# Tuning an antibody against an anti-anti-sigma factor

The target is an anti-anti-sigma factor from a Gallionellaceae bacterium: MSAAFARMHRQNEMPFNLQETHMSIHTQLQDDKARITVSERFDSSLYQHFKRAYAPLLDKHAVRHIEVDVSQVDYLDSAALGMLVLLNESAKNANKSMSLISIPGPVANVLKIANVDKLFSINLPSGVKLNLRDQ

The starting antibody Fv, numbered sequentially along each chain: VH: EVQLVESGGGLVQPGGSLRLSCAASGYTFTSSRMNWVRQAPGKGLEWVGWIDPGTGETTYAADFKRRFTFSLDTSKSTAYLQMNSLRAEDTAVYYCAKEGKIGNIPLRGIGVWGQGTLVTVSS VL: DIQMTQSPSSLSASVGDRVTITCSASQDVIGLLNWYQQKPGKAPKVLIYFIKILESGVPSRFSGSGSGTDFTLTISSLQPEDFATYYCQQGASLRYTFGQGTKVEIK

A model of the two together, with the target as the first chain:
Amino acid sequence: MSAAFARMHRQNEMPFNLQETHMSIHTQLQDDKARITVSERFDSSLYQHFKRAYAPLLDKHAVRHIEVDVSQVDYLDSAALGMLVLLNESAKNANKSMSLISIPGPVANVLKIANVDKLFSINLPSGVKLNLRDQ
Amino acid sequence: EVQLVESGGGLVQPGGSLRLSCAASGYTFTSSRMNWVRQAPGKGLEWVGWIDPGTGETTYAADFKRRFTFSLDTSKSTAYLQMNSLRAEDTAVYYCAKEGKIGNIPLRGIGVWGQGTLVTVSS
Amino acid sequence: DIQMTQSPSSLSASVGDRVTITCSASQDVIGLLNWYQQKPGKAPKVLIYFIKILESGVPSRFSGSGSGTDFTLTISSLQPEDFATYYCQQGASLRYTFGQGTKVEIK
């Protein structure tokens, strides 16, 4: 009975559906870079999960650069644009840099029209610069 | 070029009613929210609310939702602000103001303002 | 509703001065913080969206910054055409709110 109770309590203390909801957000560390990948929808509903993803990175000494990968996003709104600018400001205050990873398409066009590429670099997943204003 | 022209302001007695018009041109009227903002003489900007011409949805600042009503005539690209039970403190210049957009994304902020129309509530 | 508090309410400055205006939100606004300029007798116009993104045609002497609930508009070298009232506005909630304004006057 005690062991069965302990198994039930551990399963009940497993991460909530909030962590499964944040399966559209995941974070990877490699060398001095952290990459936050957002999938599908990037809107105000993700704010708390997005903040939970980046806030610890601002305090990690080993992290020098934060990449936000939006190449798998098919929808973003004004809250997403605000979050990206806010993260960039927060990274600068922590003596870190930020860039985006994107691909040509509707999301990249929004970033171009919003002049987001004037605030930080935007690159292809390959690492090659994505030139939004080449034409 | 986007243009917004307010009309219908004037002098009204306390307790009276007035309907303001906002004629919009130079963009697809149904593509952006229309905001109403007022400014009492010598005072700051006060957001009254918005109406979405595409869906008909409205949002009002708490102080106004009982006395002020937004409506539309999409065939004329015109938004209306109906003001009832007017008080002296409603004296202000009233602006209609098109929400800014990036592509199809509302900026949660105003892109273009009209010149405003003055409403004076006085006996 | 989210209250927006600007400081100072007014200031006097000379052409060439660096001017700083602050805006404090009563709660998190998710980077949806905009700035407007209004000259006497005219309608306002937008200067900045999303803390820091300049509207087209706005001179680079205007800049925005901020984090959390505290935001700043800076004019790096004040010009004669910059004497105006400045407003911040949050778009995070369904109900937008403006700061009370900061009047920048000739010294």

All structures and changes in binding here are computed predictions, and none has been checked by measurement.

## 1. Light-chain L32W

Light-chain L32, in CDR-L1, rests against target S78 and A79. Is L32W harmful or helpful? Very harmful, the prediction says. The tryptophan keeps those neighbors and adds a hydrogen bond to S78, so the contacts do not explain the loss. Its large ring may be hard to accommodate. The starting design remains the template, the best design so far and the basis of the next mutant.

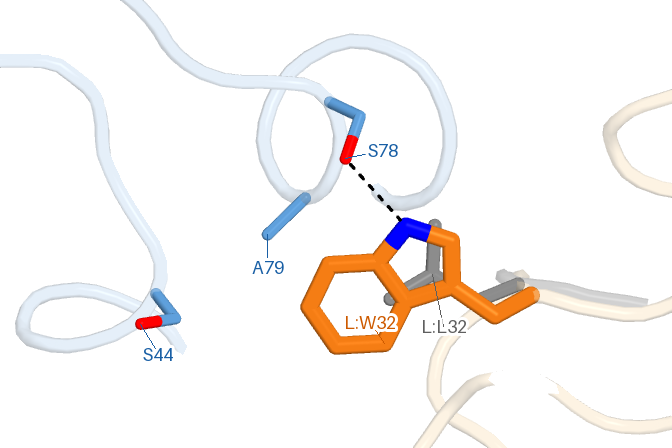
Light-chain L32W near target S44, S78 and A79, with the old side chain gray, the new one orange and the target's residues blue. These views use one predicted model apiece and draw its polar contacts as dashes; a bond that most other predictions lack is treated as absent in the text.

## 2. Heavy-chain I105L and light-chain I51L

Heavy-chain I105, in CDR-H3, touches target L76, D77, S78 and V110, while light-chain I51, in CDR-L2, touches V85 and L86. True or false: with leucine at both positions, the antibody no longer binds as well as the template. False; it is predicted to bind better.

Heavy-chain L105 lets go of S78, and light-chain L51 extends to target E89. Light-chain K52 also no longer sits near the like charge of target K92. Either mutation could be responsible, and both enter the template.

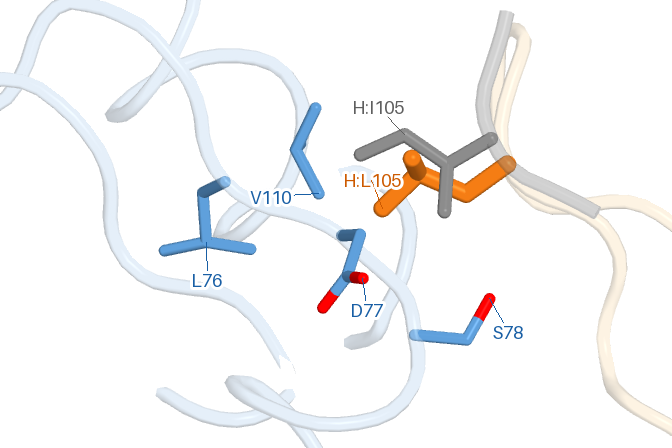
Heavy-chain I105L beside target L76, D77, S78 and V110.

## 3. Light-chain L51F

Light-chain L51 now lies against target V85, L86 and E89. Is binding worse or better with L51F? Better, as modelled. Phenylalanine touches the same residues, while light-chain F50 picks up target G82 and light-chain I53 meets L119. A broad, nonpolar ring probably covers this helix surface more fully. F51 is carried forward.

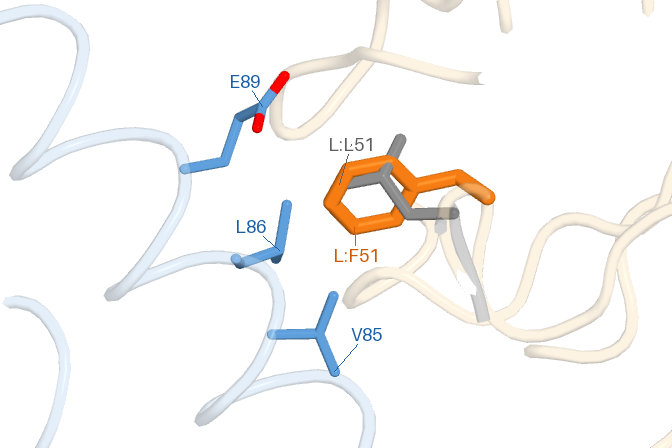
Light-chain L51F beside target V85, L86 and E89.

## 4. Heavy-chain L105N and light-chain G31R

Heavy-chain L105 contacts target L76, D77 and V110, and light-chain G31 just grazes G82 and L86. Do L105N and G31R cost us anything? Yes, a great deal of predicted binding, and the mutant cannot be placed reliably on the target. Asparagine may suit the greasy L76 and V110 poorly, or arginine may lack room where glycine sat. The template stands.

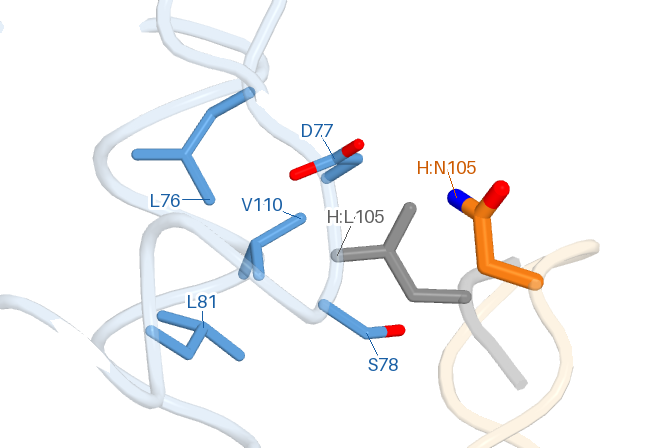
Heavy-chain L105N, laid onto the earlier design's pose, near target L76, D77, S78, L81 and V110.

## 5. Heavy-chain R108S and light-chain F50W

Heavy-chain R108 brushes target D77 and S78, while light-chain F50 sits against S78, L81 and G82. Are R108S and F50W harmful or helpful? Strongly harmful, by the computation, so neither stays.

The serine only skims S78, and the tryptophan retains just L81. A backbone hydrogen bond from light-chain G66, in the framework, to target E89 also disappears. The larger ring may fit badly, though losing the arginine could matter too.

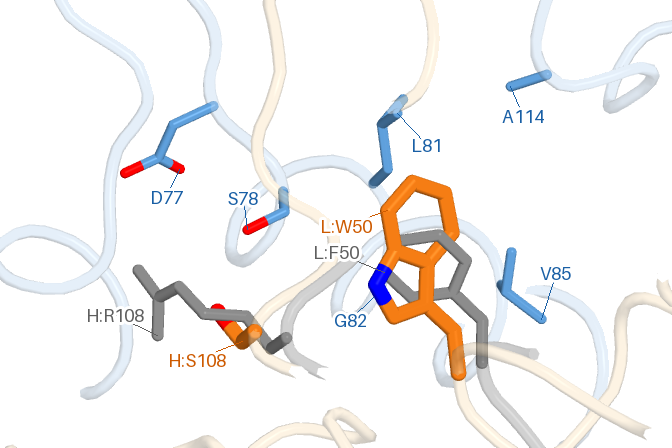
Light-chain F50W and heavy-chain R108S near target D77, S78, L81, G82, V85 and A114.

## 6. Light-chain F51Y

Light-chain F51 covers target V85, L86 and E89, and F51Y adds a hydroxyl to its ring. True or false: the mutant no longer binds as well as the template. True, it is expected to bind less well.

Tyrosine keeps the packing and forms hydrogen bonds to E89 and the V85 backbone, so the contacts alone would suggest a gain. Perhaps those bonds fail to repay the cost of stripping water from the hydroxyl. F51 stays.

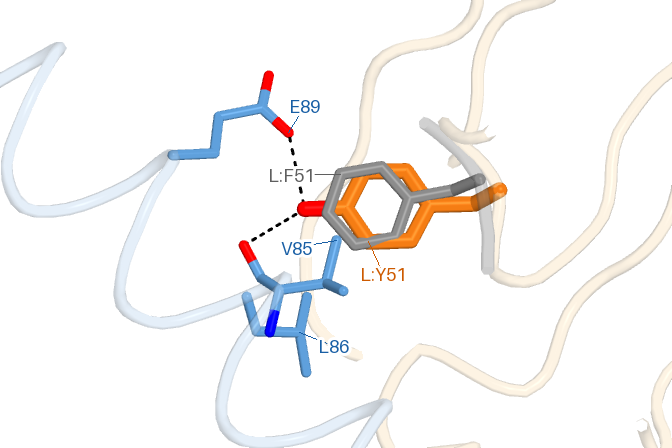
Light-chain F51Y beside target V85, L86 and E89.

## 7. Light-chain L32M and K52D

Light-chain L32 touches target S78 and A79. Light-chain K52 lies along V85, E89 and L119 and forms a salt bridge with E89. Is binding worse or better with L32M and K52D? Far worse in the prediction, which yields no trustworthy pose. Aspartate would trade attraction to E89 for repulsion, a likely cause, but the methionine's share is unknown. Both are dropped.

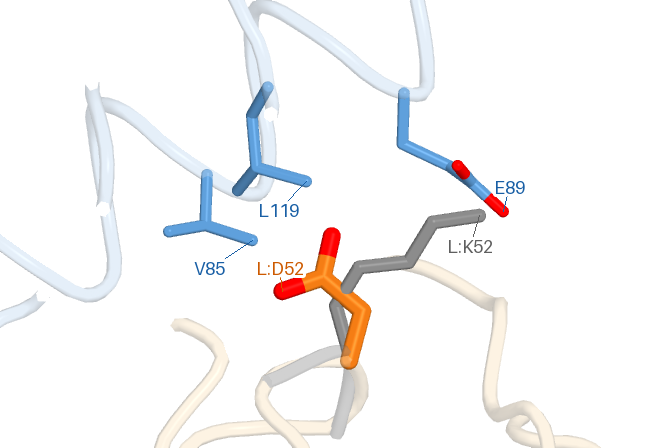
Light-chain K52D, laid onto the earlier design's pose, near target V85, E89 and L119.

## 8. Light-chain F51I

F51I restores the starting residue where light-chain F51 meets target V85, L86 and E89. Does it cost us anything? Yes, computed binding falls sharply. Isoleucine misses E89, light-chain K52 loses V85, and the light-chain G66 bond to E89 goes. The shorter, branched side chain seems unable to keep this region seated, so the template keeps its ring.

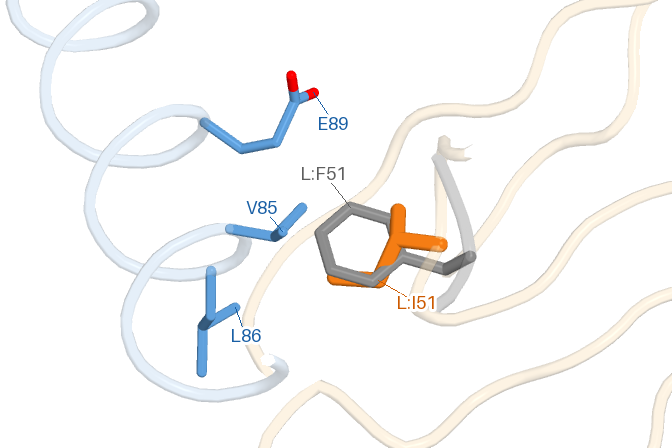
Light-chain F51I beside target V85, L86 and E89.

## 9. Light-chain F50H and F51L

Light-chain F50 contacts target S78, L81 and G82, and its neighbor F51 contacts V85, L86 and E89. Is the combination of F50H and F51L harmful or helpful? Predicted to be very harmful, with no dependable binding position. Leucine already trailed phenylalanine at 51, and the more polar histidine may add to the damage beside target L81. The template is unchanged.

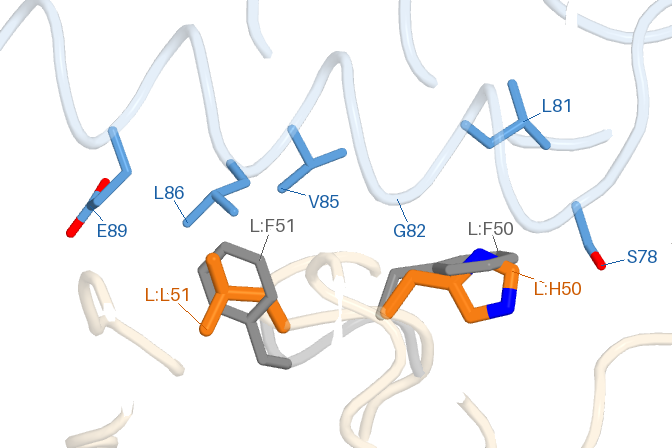
Light-chain F50H and F51L near target S78, L81, G82, V85, L86 and E89.

## 10. Heavy-chain L105I and light-chain I30F

Heavy-chain L105 touches target L76, D77 and V110, and light-chain I30, in CDR-L1, touches Y47 and M83. True or false: with L105I and I30F, the antibody no longer binds as well as the template. False; modelled binding improves.

Heavy-chain I105 exchanges L76 for S78. Light-chain F30 lies against target Y47 and K51, and its backbone hydrogen-bonds to that of M83. Light-chain D28 releases Y47, which now bonds to heavy-chain R108, while R108 settles against S78 and light-chain L32 reaches G82. The ring may drive this rearrangement, but the pair cannot be separated here. Both join the template.

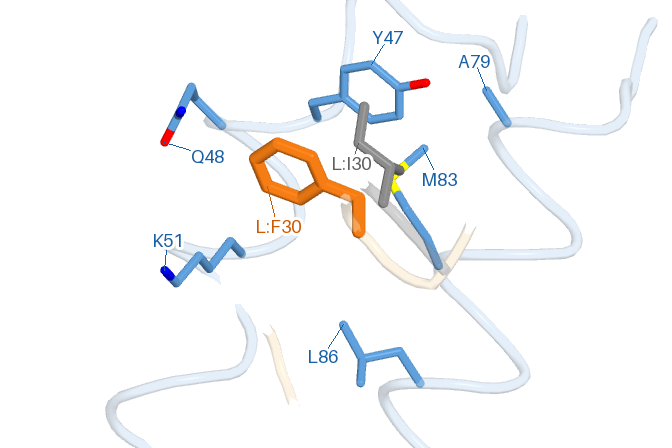
Light-chain I30F among target Y47, Q48, K51, A79, M83 and L86.

## 11. Heavy-chain R108G and light-chain F30V

Heavy-chain R108 bonds to target Y47 and touches S78, while light-chain F30 meets Y47, K51 and the M83 backbone. Is binding worse or better with R108G and F30V? Worse, the prediction indicates, and both are discarded.

Glycine makes no lasting contact, and valine touches Y47 and M83 but not K51. Light-chain D28 returns to Y47, while light-chain A92 loses its backbone bond to that tyrosine. Shrinking either side chain could loosen this region.

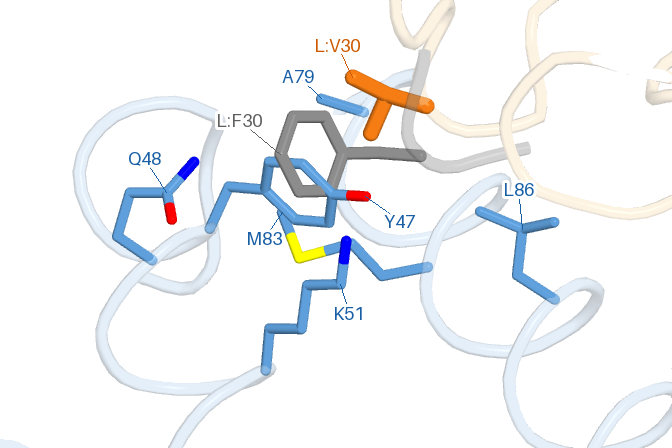
Light-chain F30V among target Y47, Q48, K51, A79, M83 and L86.

## 12. Heavy-chain G103V

Heavy-chain G103, in CDR-H3, makes only glancing contact with target I113. Does G103V cost us anything? No, predicted binding holds about level. Valine does pack against I113, but a small added contact here seems to be worth little. The template retains glycine.

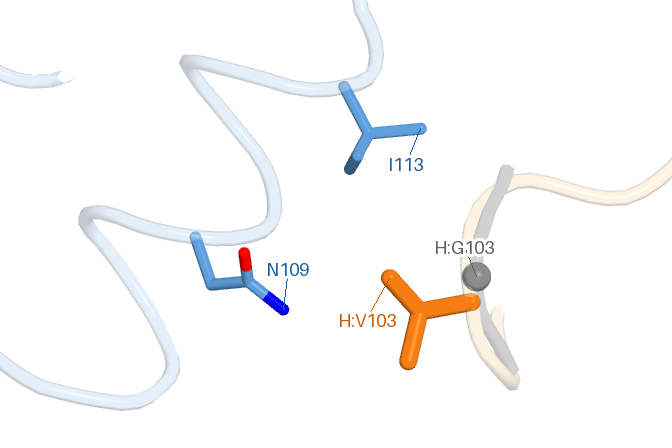
Heavy-chain G103V near target N109 and I113.

## 13. Light-chain F51A

F51A removes the light-chain ring that lies over target V85, L86 and E89. Is it harmful or helpful? Severely harmful, as computed, and the complex has no convincing arrangement. A lone methyl group presumably leaves this hydrophobic patch uncovered. F51 remains.

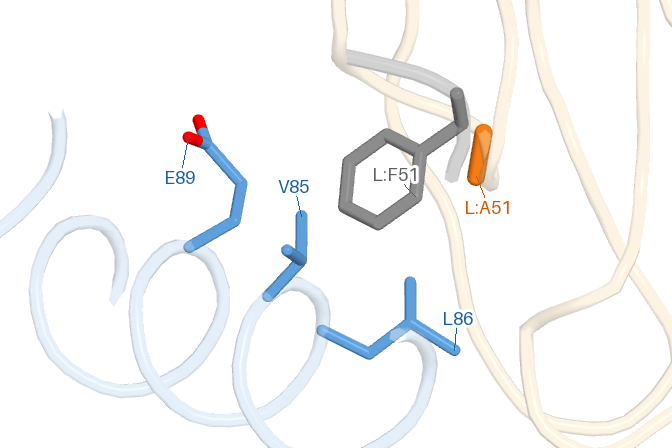
Light-chain F51A with target V85, L86 and E89.

## 14. Light-chain F30S

Light-chain F30 rests on target Y47 and K51 and shares a backbone bond with M83. True or false: with F30S, the antibody no longer binds as well as the template. True, the prediction is for weaker binding.

Serine touches only Y47. Light-chain D28 takes up Y47 again, heavy-chain R108 loses Y47 and S78, and light-chain L32 loses G82. Since only one residue changes, this suggests that the ring supports the surrounding contacts as well as its own. F30 is kept.

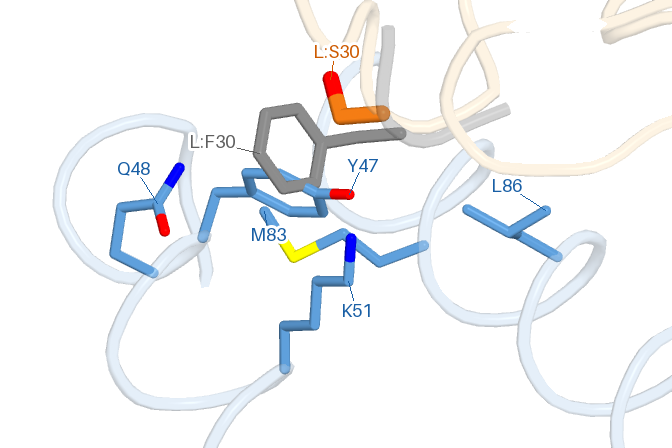
Light-chain F30S among target Y47, Q48, K51, M83 and L86.

## 15. Light-chain D28Q and F51N

Light-chain D28 forms a salt bridge with target K51, and light-chain F51 covers target V85, L86 and E89. Is binding worse or better with D28Q and F51N? Much worse, as predicted, and the pose becomes uncertain. Glutamine lacks the charge for the bridge, and asparagine is small and polar for that nonpolar patch. Either could contribute, and neither is adopted.

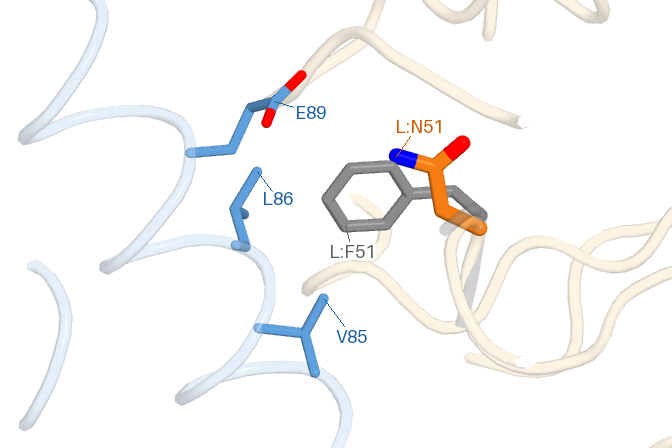
Light-chain F51N, laid onto the earlier design's pose, near target V85, L86 and E89.

## 16. Heavy-chain R108P and light-chain F30V

Heavy-chain R108 engages target Y47 and S78, and light-chain F30 engages Y47, K51 and M83. Do R108P and F30V cost us anything? Yes, some modelled binding is lost, so the template stands.

Proline touches S78 but cannot bond to Y47, and valine contacts Y47, A79 and M83. Heavy-chain P106 loses its backbone bond to S78, perhaps because a second proline reshapes the loop. Valine at 30 has now appeared in two weaker predictions, but never without a mutation at 108.

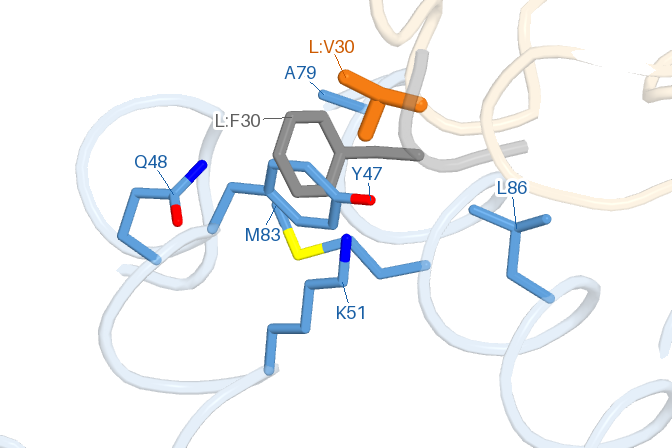
Light-chain F30V among target Y47, Q48, K51, A79, M83 and L86.

## 17. Heavy-chain I102G and L107H

In CDR-H3, heavy-chain I102 nestles against target L81, I113 and A114, while heavy-chain L107 scarcely reaches S78. Are I102G and L107H harmful or helpful? Harmful, the computation suggests. Neither new residue holds a steady contact, heavy-chain I105 loses D77, and both heavy-chain R108 and light-chain L32 lose S78. Removing the isoleucine's hydrophobic packing is a plausible cause, though it is not tested alone. Both mutations are set aside.

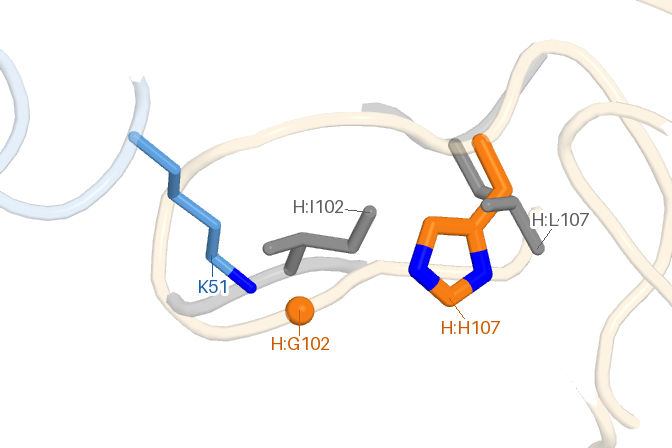
Heavy-chain I102G and L107H, with the old binder laid onto the new pose and target K51 drawn.

## What this target wants

The best design is mutant 10. It differs from the start only by light-chain I30F and I51F, is predicted to bind far better, and has a confidently modelled interface.

Its sequence: VH: EVQLVESGGGLVQPGGSLRLSCAASGYTFTSSRMNWVRQAPGKGLEWVGWIDPGTGETTYAADFKRRFTFSLDTSKSTAYLQMNSLRAEDTAVYYCAKEGKIGNIPLRGIGVWGQGTLVTVSS VL: DIQMTQSPSSLSASVGDRVTITCSASQDVFGLLNWYQQKPGKAPKVLIYFFKILESGVPSRFSGSGSGTDFTLTISSLQPEDFATYYCQQGASLRYTFGQGTKVEIK

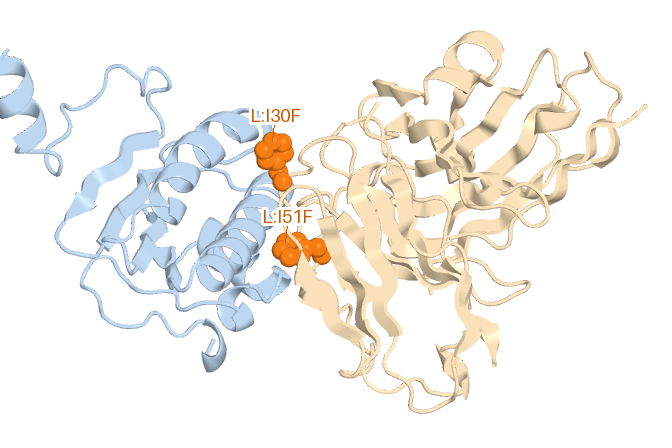
The whole final complex, with the target pale blue, the binder pale orange and the side chains that differ from the start as orange spheres.

The predictions favor phenylalanine at light-chain 51, over target V85, L86 and E89, where smaller residues and tyrosine all fare worse. They also favor phenylalanine at light-chain 30, against target Y47 and K51, and leucine over tryptophan at light-chain 32, beside S78 and A79.

Other preferences rest on paired mutations and are less certain. The predictions favor keeping light-chain F50 against target L81 and G82, heavy-chain I102 against I113 and A114, and isoleucine or leucine at heavy-chain 105 against V110. Around this nonpolar core, they favor light-chain D28 opposite target K51, light-chain K52 opposite E89, and heavy-chain R108 bonding to Y47.

They argue against shrinking the core side chains, making them polar, putting tryptophan near target S78, or facing E89 with a negative charge. An added hydrogen bond or contact does not by itself bring better predicted binding.